# Designing a minibinder against Immunity protein 50

The surface our binder covers on Immunity protein 50, from Flavobacteriales, is a stretch of strands bordered by loops and a short piece of helix. It mixes hydrophobic side chains with charged ones. Every structure and outcome here comes from computation, and nothing has been measured.

Target sequence: MKMNLSELILERKISDIKIGDNLNHNIEIIKEEEGDIPCIAGFYIRDYFFEIIVAKGIVVGIQFDFQYETRELSFLKFGDVEIVLSENTSLKNFKNFLDKVDIEFETVESKLESTKVILKKSNSSFYFDDENFKLFKLRVF

Starting binder, 85 residues: MEELLEKLTGLSDEEREEVGDLFYNLVGRRLKSLRRKAKGKSAKDVRAIVKEIRRAARQAFKEVVKEFGLSEETVVLVLLDEFDF

Modelled complex:
């Protein structure tokens, strides 16, 4: 029921999908309607919706949109310290969590008026709205 | 990721910036407006707005592909590095 996103951050994989691998045919992929951006495909893991970015048959990124997921059952855990990740997670609380677990990050403004917190070692980006400071997207390359 | 991105795109940091700048000039304000519209909406409404975001982005995306003569794959990779759609 709960979704642990730490595997995605630490190992750059979720379930059987790993960044850098060839796309596995065993994964049920849901294509959005005609007009979608190329190279991006959706899939479900235990009713959680993820998207993969595929280039030349290789998985080059995985992303998760917290505005689709309202259950507040997605989380990060490093050692014994946890944080729930949802559209209600604030930038301040997320940064405090990263400091508590001693994870290096940098903060940059994206071109679309969001604040991006980048975990350098895992090349993971957490996107926060720059008006209400709430989390809306995770993207790992 | 920068190593993978450079390998897959064949573009310098400056060249990727130029691609991003054109895309932003074409549609950036509209995408920001649509992203803000999604705030506080139900999952169903957010999905509809994301479809609208991607539809708007697709038109600008085609213009970027044409302007720079790059593959669709290359443009997507560059844009996803800088844009949160």

Each trial makes substitutions in the binder and is compared with the working design, the best so far.

## Trial 1: Leu21, Phe54, Ile85

Q: What happens with leucine in place of Asp21, phenylalanine in place of Arg54 and isoleucine in place of Phe85?

A: The modelled interaction gets much weaker, and the binder has no reliable placement. Asp21 and Arg54 had formed salt bridges with target Lys111 and Glu51, while Phe85 lay against target Ile37. Hydrophobic side chains cannot replace those charge pairs, which may explain the loss.

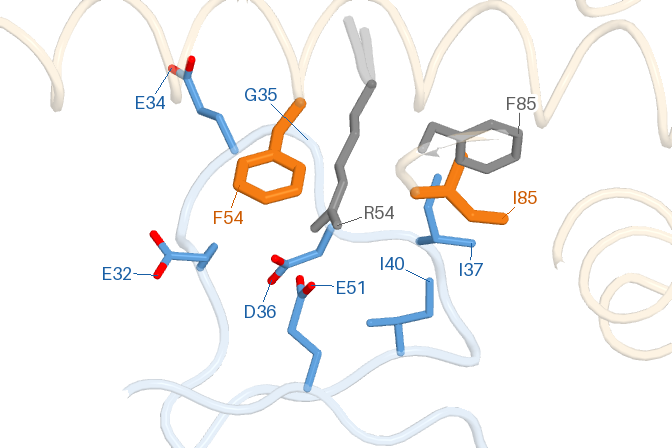
Phe54 and Ile85 near target Ile37 and Glu51, with old side chains gray, new ones orange and target residues blue. The close-ups each come from a single predicted structure, whose polar contacts are dashed; the text counts only contacts that most of the models share.

## Trial 2: Ile81, Tyr83

Q: How about isoleucine in place of Asp81 and tyrosine in place of Phe83?

A: The modelled interaction holds about steady. Ile81, in helix 5, trades a backbone hydrogen bond to target Lys116 for packing against target Phe141. Tyr83 keeps target Lys111 but loses Leu112 and a backbone bond to Arg139. Gains and losses seem to cancel, and the starting design stays.

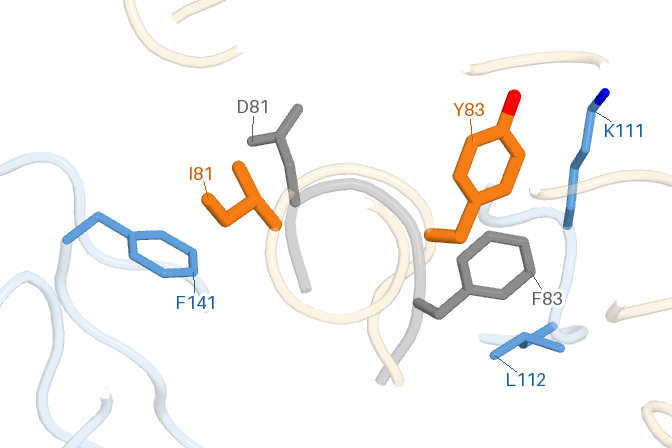
Ile81 and Tyr83 with target Lys111, Leu112 and Phe141.

## Trial 3: Arg32, Val85

Q: Suppose we put arginine in place of Lys32 and valine in place of Phe85?

A: Little changes in the modelled interaction, so neither is kept. Arg32, still positive, preserves helix 3's salt bridge to target Glu113, though it leaves Leu112. Val85 still reaches target Ile37, suggesting that this contact needs no ring.

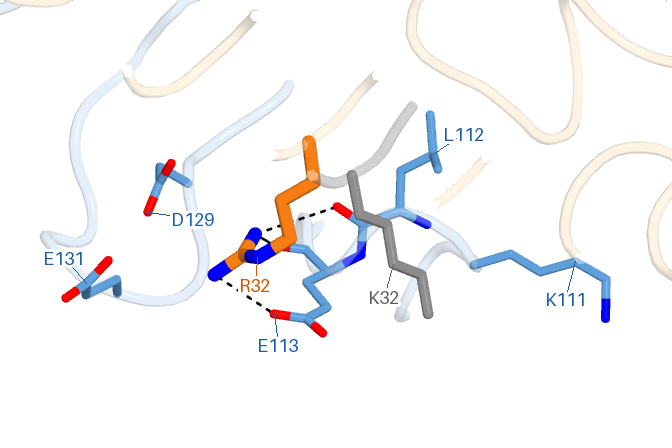
Arg32 near target Leu112 and Glu113.

## Trial 4: Ser47, Phe77

Q: What follows from serine in place of Arg47 and phenylalanine in place of Leu77?

A: The modelled interaction gets weaker. Short Ser47, in helix 4, loses arginine's packing against target Tyr68. Phe77 presses on target Cys39, Ile53, Ala55 and Val60, where leucine made only glancing contact. Either the lost packing or the added bulk could be responsible.

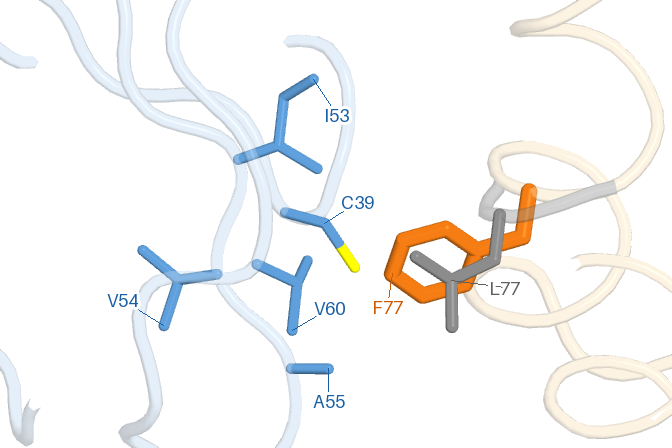
Phe77 among target Cys39, Ile53, Ala55 and Val60.

## Trial 5: Ile35, Ile83

Q: And isoleucine in place of both Arg35 and Phe83?

A: The modelled interaction is essentially unchanged, and the starting design remains. Ile35 gives up target Gln67 and Phe136 for Leu112, and removes a positive charge near target Lys137. That relief may offset the packing Ile83 loses against target Lys111 and Leu112.

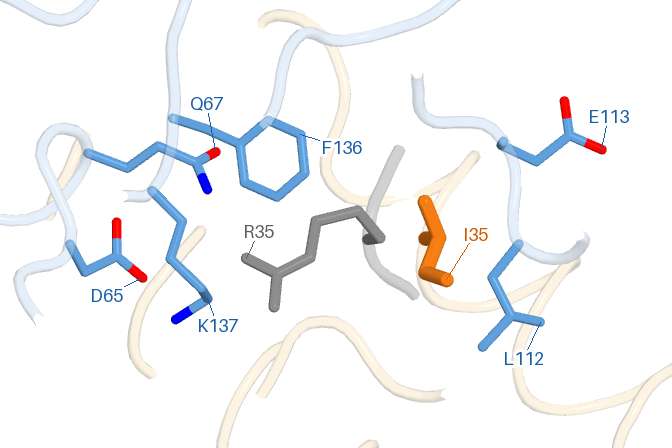
Ile35 with target Gln67, Leu112, Phe136 and Lys137.

## Trial 6: Ser1, Lys35, Ile85

Q: What comes of serine in place of Met1, lysine in place of Arg35 and isoleucine in place of Phe85?

A: The modelled interaction gets stronger, and all three enter the working design. Lys35 leaves target Gln67 and the like-charged Lys137 to pack against target Leu112 and hydrogen-bond to its backbone. That is a plausible source of the gain, though not tested alone. Ser1 sheds methionine's packing on target Asn123 and Phe141, and Ile85 retains target Ile37.

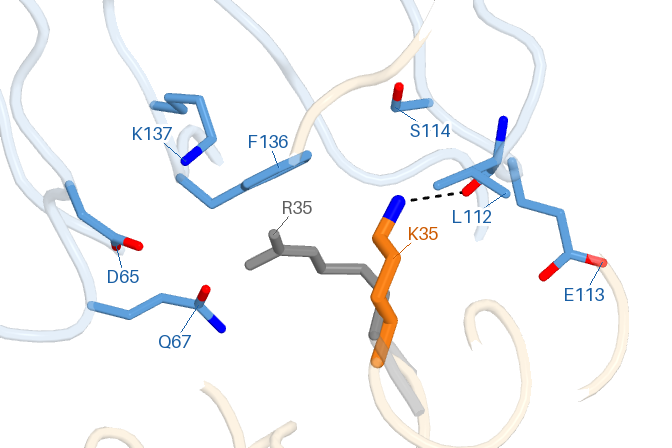
Lys35 near target Gln67, Leu112 and Lys137.

## Trial 7: Asp1, Glu39

Q: What about aspartate in place of Ser1 and glutamate in place of Lys39?

A: Together they make the modelled interaction weaker. Lys39, in the loop after helix 3, formed salt bridges with target Asp129 and Glu131. Glu39 faces them with their own charge, and the repulsion probably outweighs Asp1's new backbone bond to target Asn123.

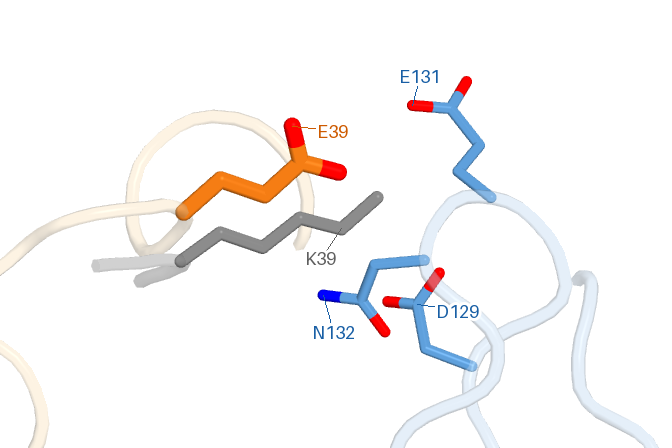
Glu39 beside target Asp129 and Glu131.

## Trial 8: Lys36, His39, Trp77

Q: How does the binder fare with lysine in place of Arg36, histidine in place of Lys39 and tryptophan in place of Leu77?

A: Its modelled interaction gets weaker. Lys36 moves its salt bridge from target Glu113 to Glu131. His39, usually neutral, offers target Asp129 a hydrogen bond where lysine made two salt bridges. Trp77 adds packing against target Val60 and Phe141, apparently without making up the difference.

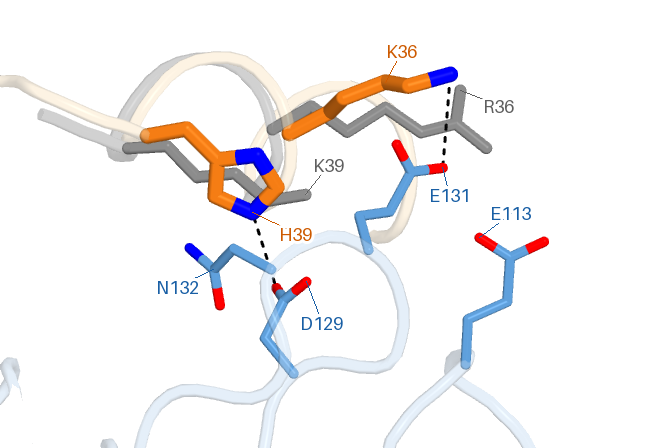
Lys36 and His39 with target Glu113, Asp129 and Glu131.

## Trial 9: Tyr36, Tyr84

Q: What if we put tyrosine in place of both Arg36 and Asp84?

A: A weaker modelled interaction results. Tyr36 cannot keep the salt bridge to target Glu113. In the binder's tail, Tyr84 reaches target Lys137 but loses Tyr127 and the hydrogen bond to Ser114. Lys35 also lets go of target Leu112, so several losses may contribute.

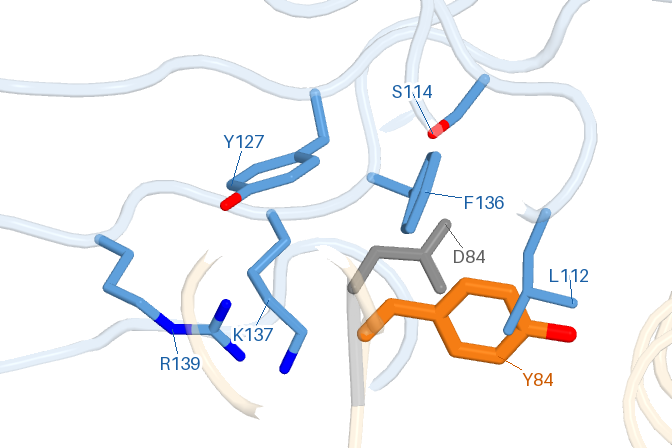
Tyr84 among target Ser114, Tyr127, Phe136 and Lys137.

## Trial 10: Pro61, Asp73

Q: What do proline in place of Phe61 and aspartate in place of Glu73 do?

A: The modelled interaction gets weaker. Phe61 rested on target Pro38, and Glu73 on target Cys39, Ala55 and Lys56. Neither replacement keeps a lasting contact. Both have less reach, and proline may also distort helix 4.

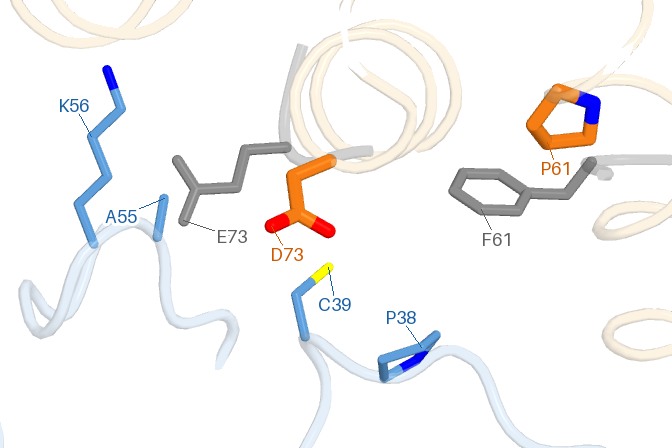
Pro61 and Asp73 with target Pro38, Cys39, Ala55 and Lys56.

## Trial 11: Asn20, Lys58, Glu83

Q: Now consider asparagine in place of Gly20, lysine in place of Arg58 and glutamate in place of Phe83. What happens?

A: The modelled interaction becomes much weaker, and the binder shifts. Asn20 loses glycine's faint contact with target Lys111, and Lys58 only grazes target Gly35, where arginine packed. Glu83 hydrogen-bonds to target Ser114, while binder Leu31 and Lys35 leave target Leu112. Tyrosine and isoleucine were tolerated at 83, so placing a charge against that leucine is one suspect.

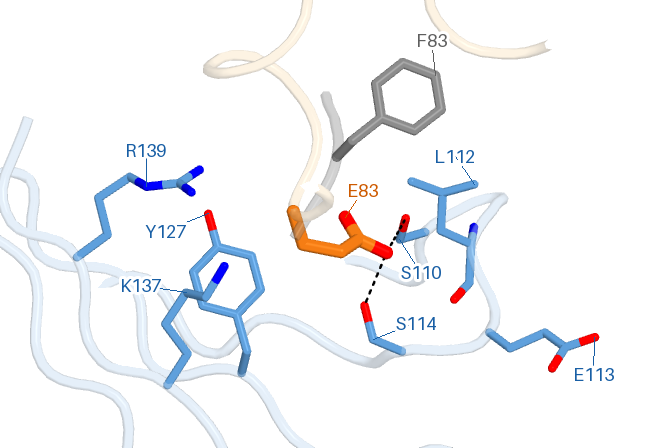
Glu83 near target Leu112, Ser114 and Tyr127.

## Trial 12: Tyr31, Phe51

Q: What is the effect of tyrosine in place of Leu31 and phenylalanine in place of Lys51?

A: The modelled interaction comes out weaker. Tyr31 still touches target Leu112, but binder Lys32 and Lys35 no longer do, perhaps displaced by the ring. Phe51, like the lysine, merely brushes target Glu32, but brings no positive charge to that acidic loop.

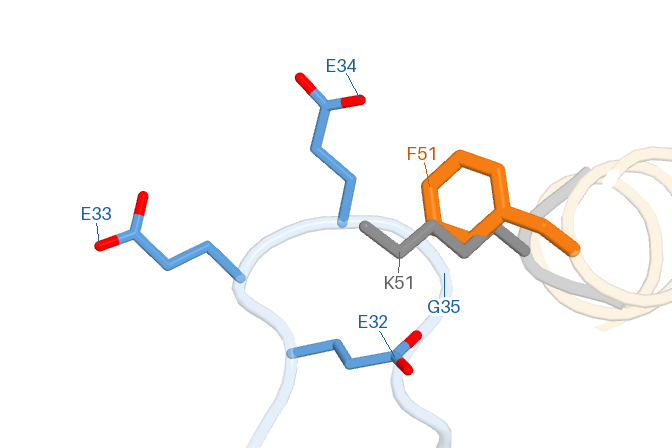
Phe51 near target Glu32 and Glu34.

## Trial 13: Arg39, Ile77

Q: Where do arginine in place of Lys39 and isoleucine in place of Leu77 take us?

A: To a stronger modelled interaction, so both join the working design. Lysine paired with target Asp129 and Glu131. Arg39 packs against both and forms salt bridges with target Asp129 and Glu113, its broad charged group seeming to suit the cluster. Ile77 turns light contact with target Val60 and Phe141 into packing without added bulk. Either could carry the gain.

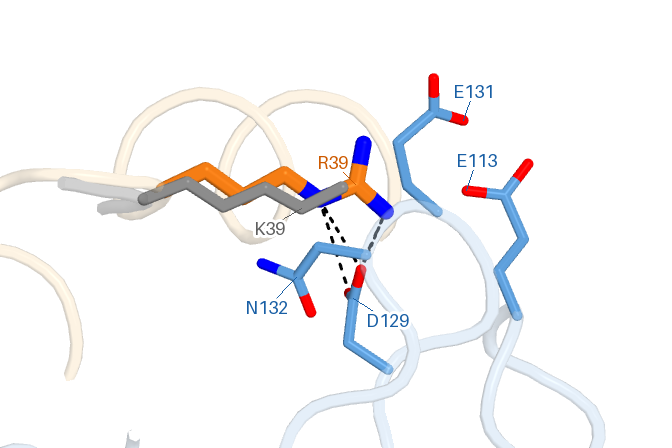
Arg39 with target Glu113, Asp129 and Glu131.

## Trial 14: Tyr57, Gln73, Glu85

Q: What about tyrosine in place of Ala57, glutamine in place of Glu73 and glutamate in place of Ile85?

A: The modelled interaction gets much weaker, with no dependable bound arrangement. Ala57 sat just beside target Ile37, Glu73 packed on target Cys39 and Ala55, and Ile85 skimmed target Leu112, Lys137 and Arg139. Crowding at 57 or charge at 85 could be costly, but there are no trustworthy new contacts to decide it.

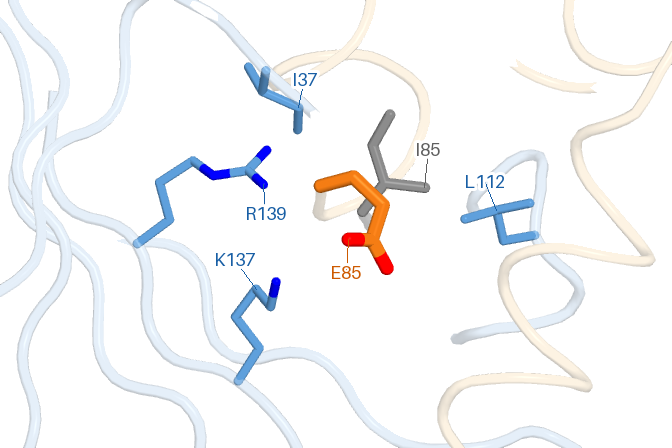
Glu85 with target Ile37, Leu112, Lys137 and Arg139.

## Trial 15: Leu28, Leu54

Q: And leucine in place of both Gly28 and Arg54?

A: The modelled interaction is far weaker, and the binder's position becomes uncertain. Gly28 lay near target Leu112, perhaps with little room for a side chain. Leu54 cannot make arginine's salt bridge to target Glu51. Both trials that make position 54 hydrophobic lose the placement, suggesting that the arginine matters, though neither isolates it.

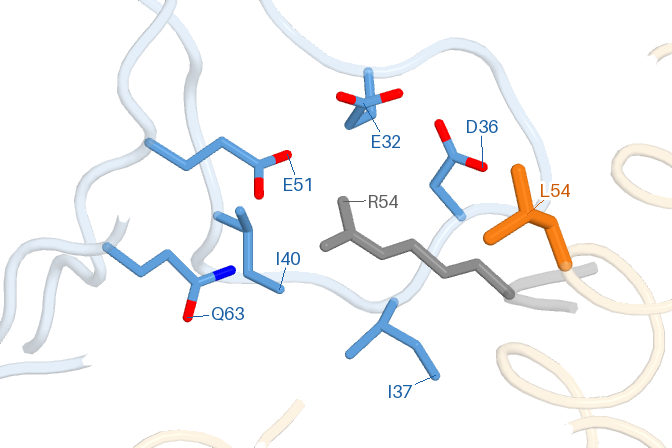
Leu54, overlaid on the earlier design's pose, near target Ile37 and Glu51.

## Trial 16: Asp17, Phe85

Q: What happens with aspartate in place of Glu17 and phenylalanine in place of Ile85?

A: The modelled interaction stays about level, and so we keep the working design. Asp17 preserves the charge and the salt bridge to target Lys111. Phe85 touches the target as lightly as isoleucine did, consistent with a position that accepts several hydrophobic shapes.

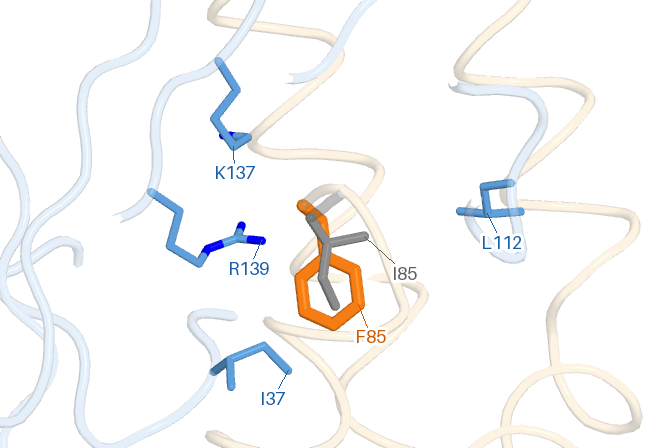
Phe85 with target Ile37, Lys137 and Arg139.

## Trial 17: Arg50, Pro84

Q: What follows from arginine in place of Val50 and proline in place of Asp84?

A: The modelled interaction gets stronger, and both are kept. Arg50 retains valine's packing on target Tyr68, adds a hydrogen bond to it, and forms salt bridges with target Glu32, Glu51 and Asp65. Pro84 gives up the bond to target Ser114 but extends its packing from Tyr127 and Phe136 to Lys111, Leu112 and Lys137. Its compact ring may fit better than tyrosine's and steady the tail. We cannot divide the credit.

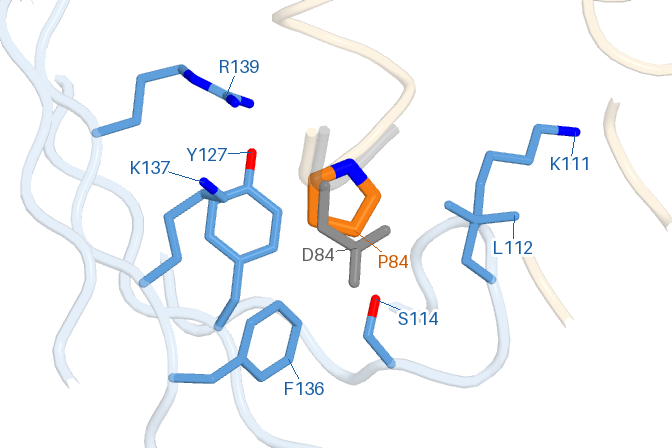
Pro84 among target Lys111, Leu112, Tyr127, Phe136 and Lys137.

## What this target wants

The best design comes from trial 17 and carries Ser1, Lys35, Arg39, Arg50, Ile77, Pro84 and Ile85. Its modelled interaction is far stronger than the starting design's, and its interface is confidently predicted.

Final binder: SEELLEKLTGLSDEEREEVGDLFYNLVGRRLKSLKRKARGKSAKDVRAIRKEIRRAARQAFKEVVKEFGLSEETVVIVLLDEFPI

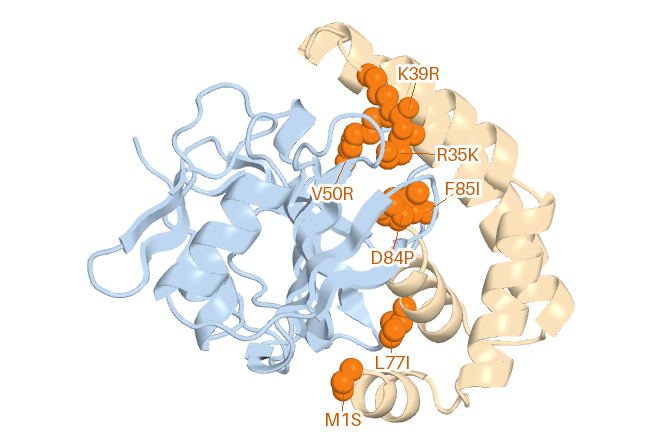
The final complex, with the target pale blue, the binder pale orange and side chains that differ from the start as orange spheres.

The predictions favor long, positive side chains at two acidic patches. Binder Lys35, Arg36 and Arg39 serve the target's Glu113, Asp129 and Glu131 cluster, while binder Arg50 and Arg54 serve the patch around target Glu51.

They also favor close, nonpolar packing. Binder Leu31, Phe83 and compact Pro84 surround target Leu112, Phe61 covers target Ile37 and Pro38, and Ile77 and Leu80 lie on the target's strands. The binder's tail adds backbone hydrogen bonds to target Lys137 and Arg139.

Because substitutions came in groups, the cautions are inferences. The predictions argue against losing the positive charge at binder positions 36, 39 or 54, adding bulk at 28 or 57, placing aromatic rings at 31, 77 or 84, shortening 61 and 73, or putting glutamate at 83 or 85.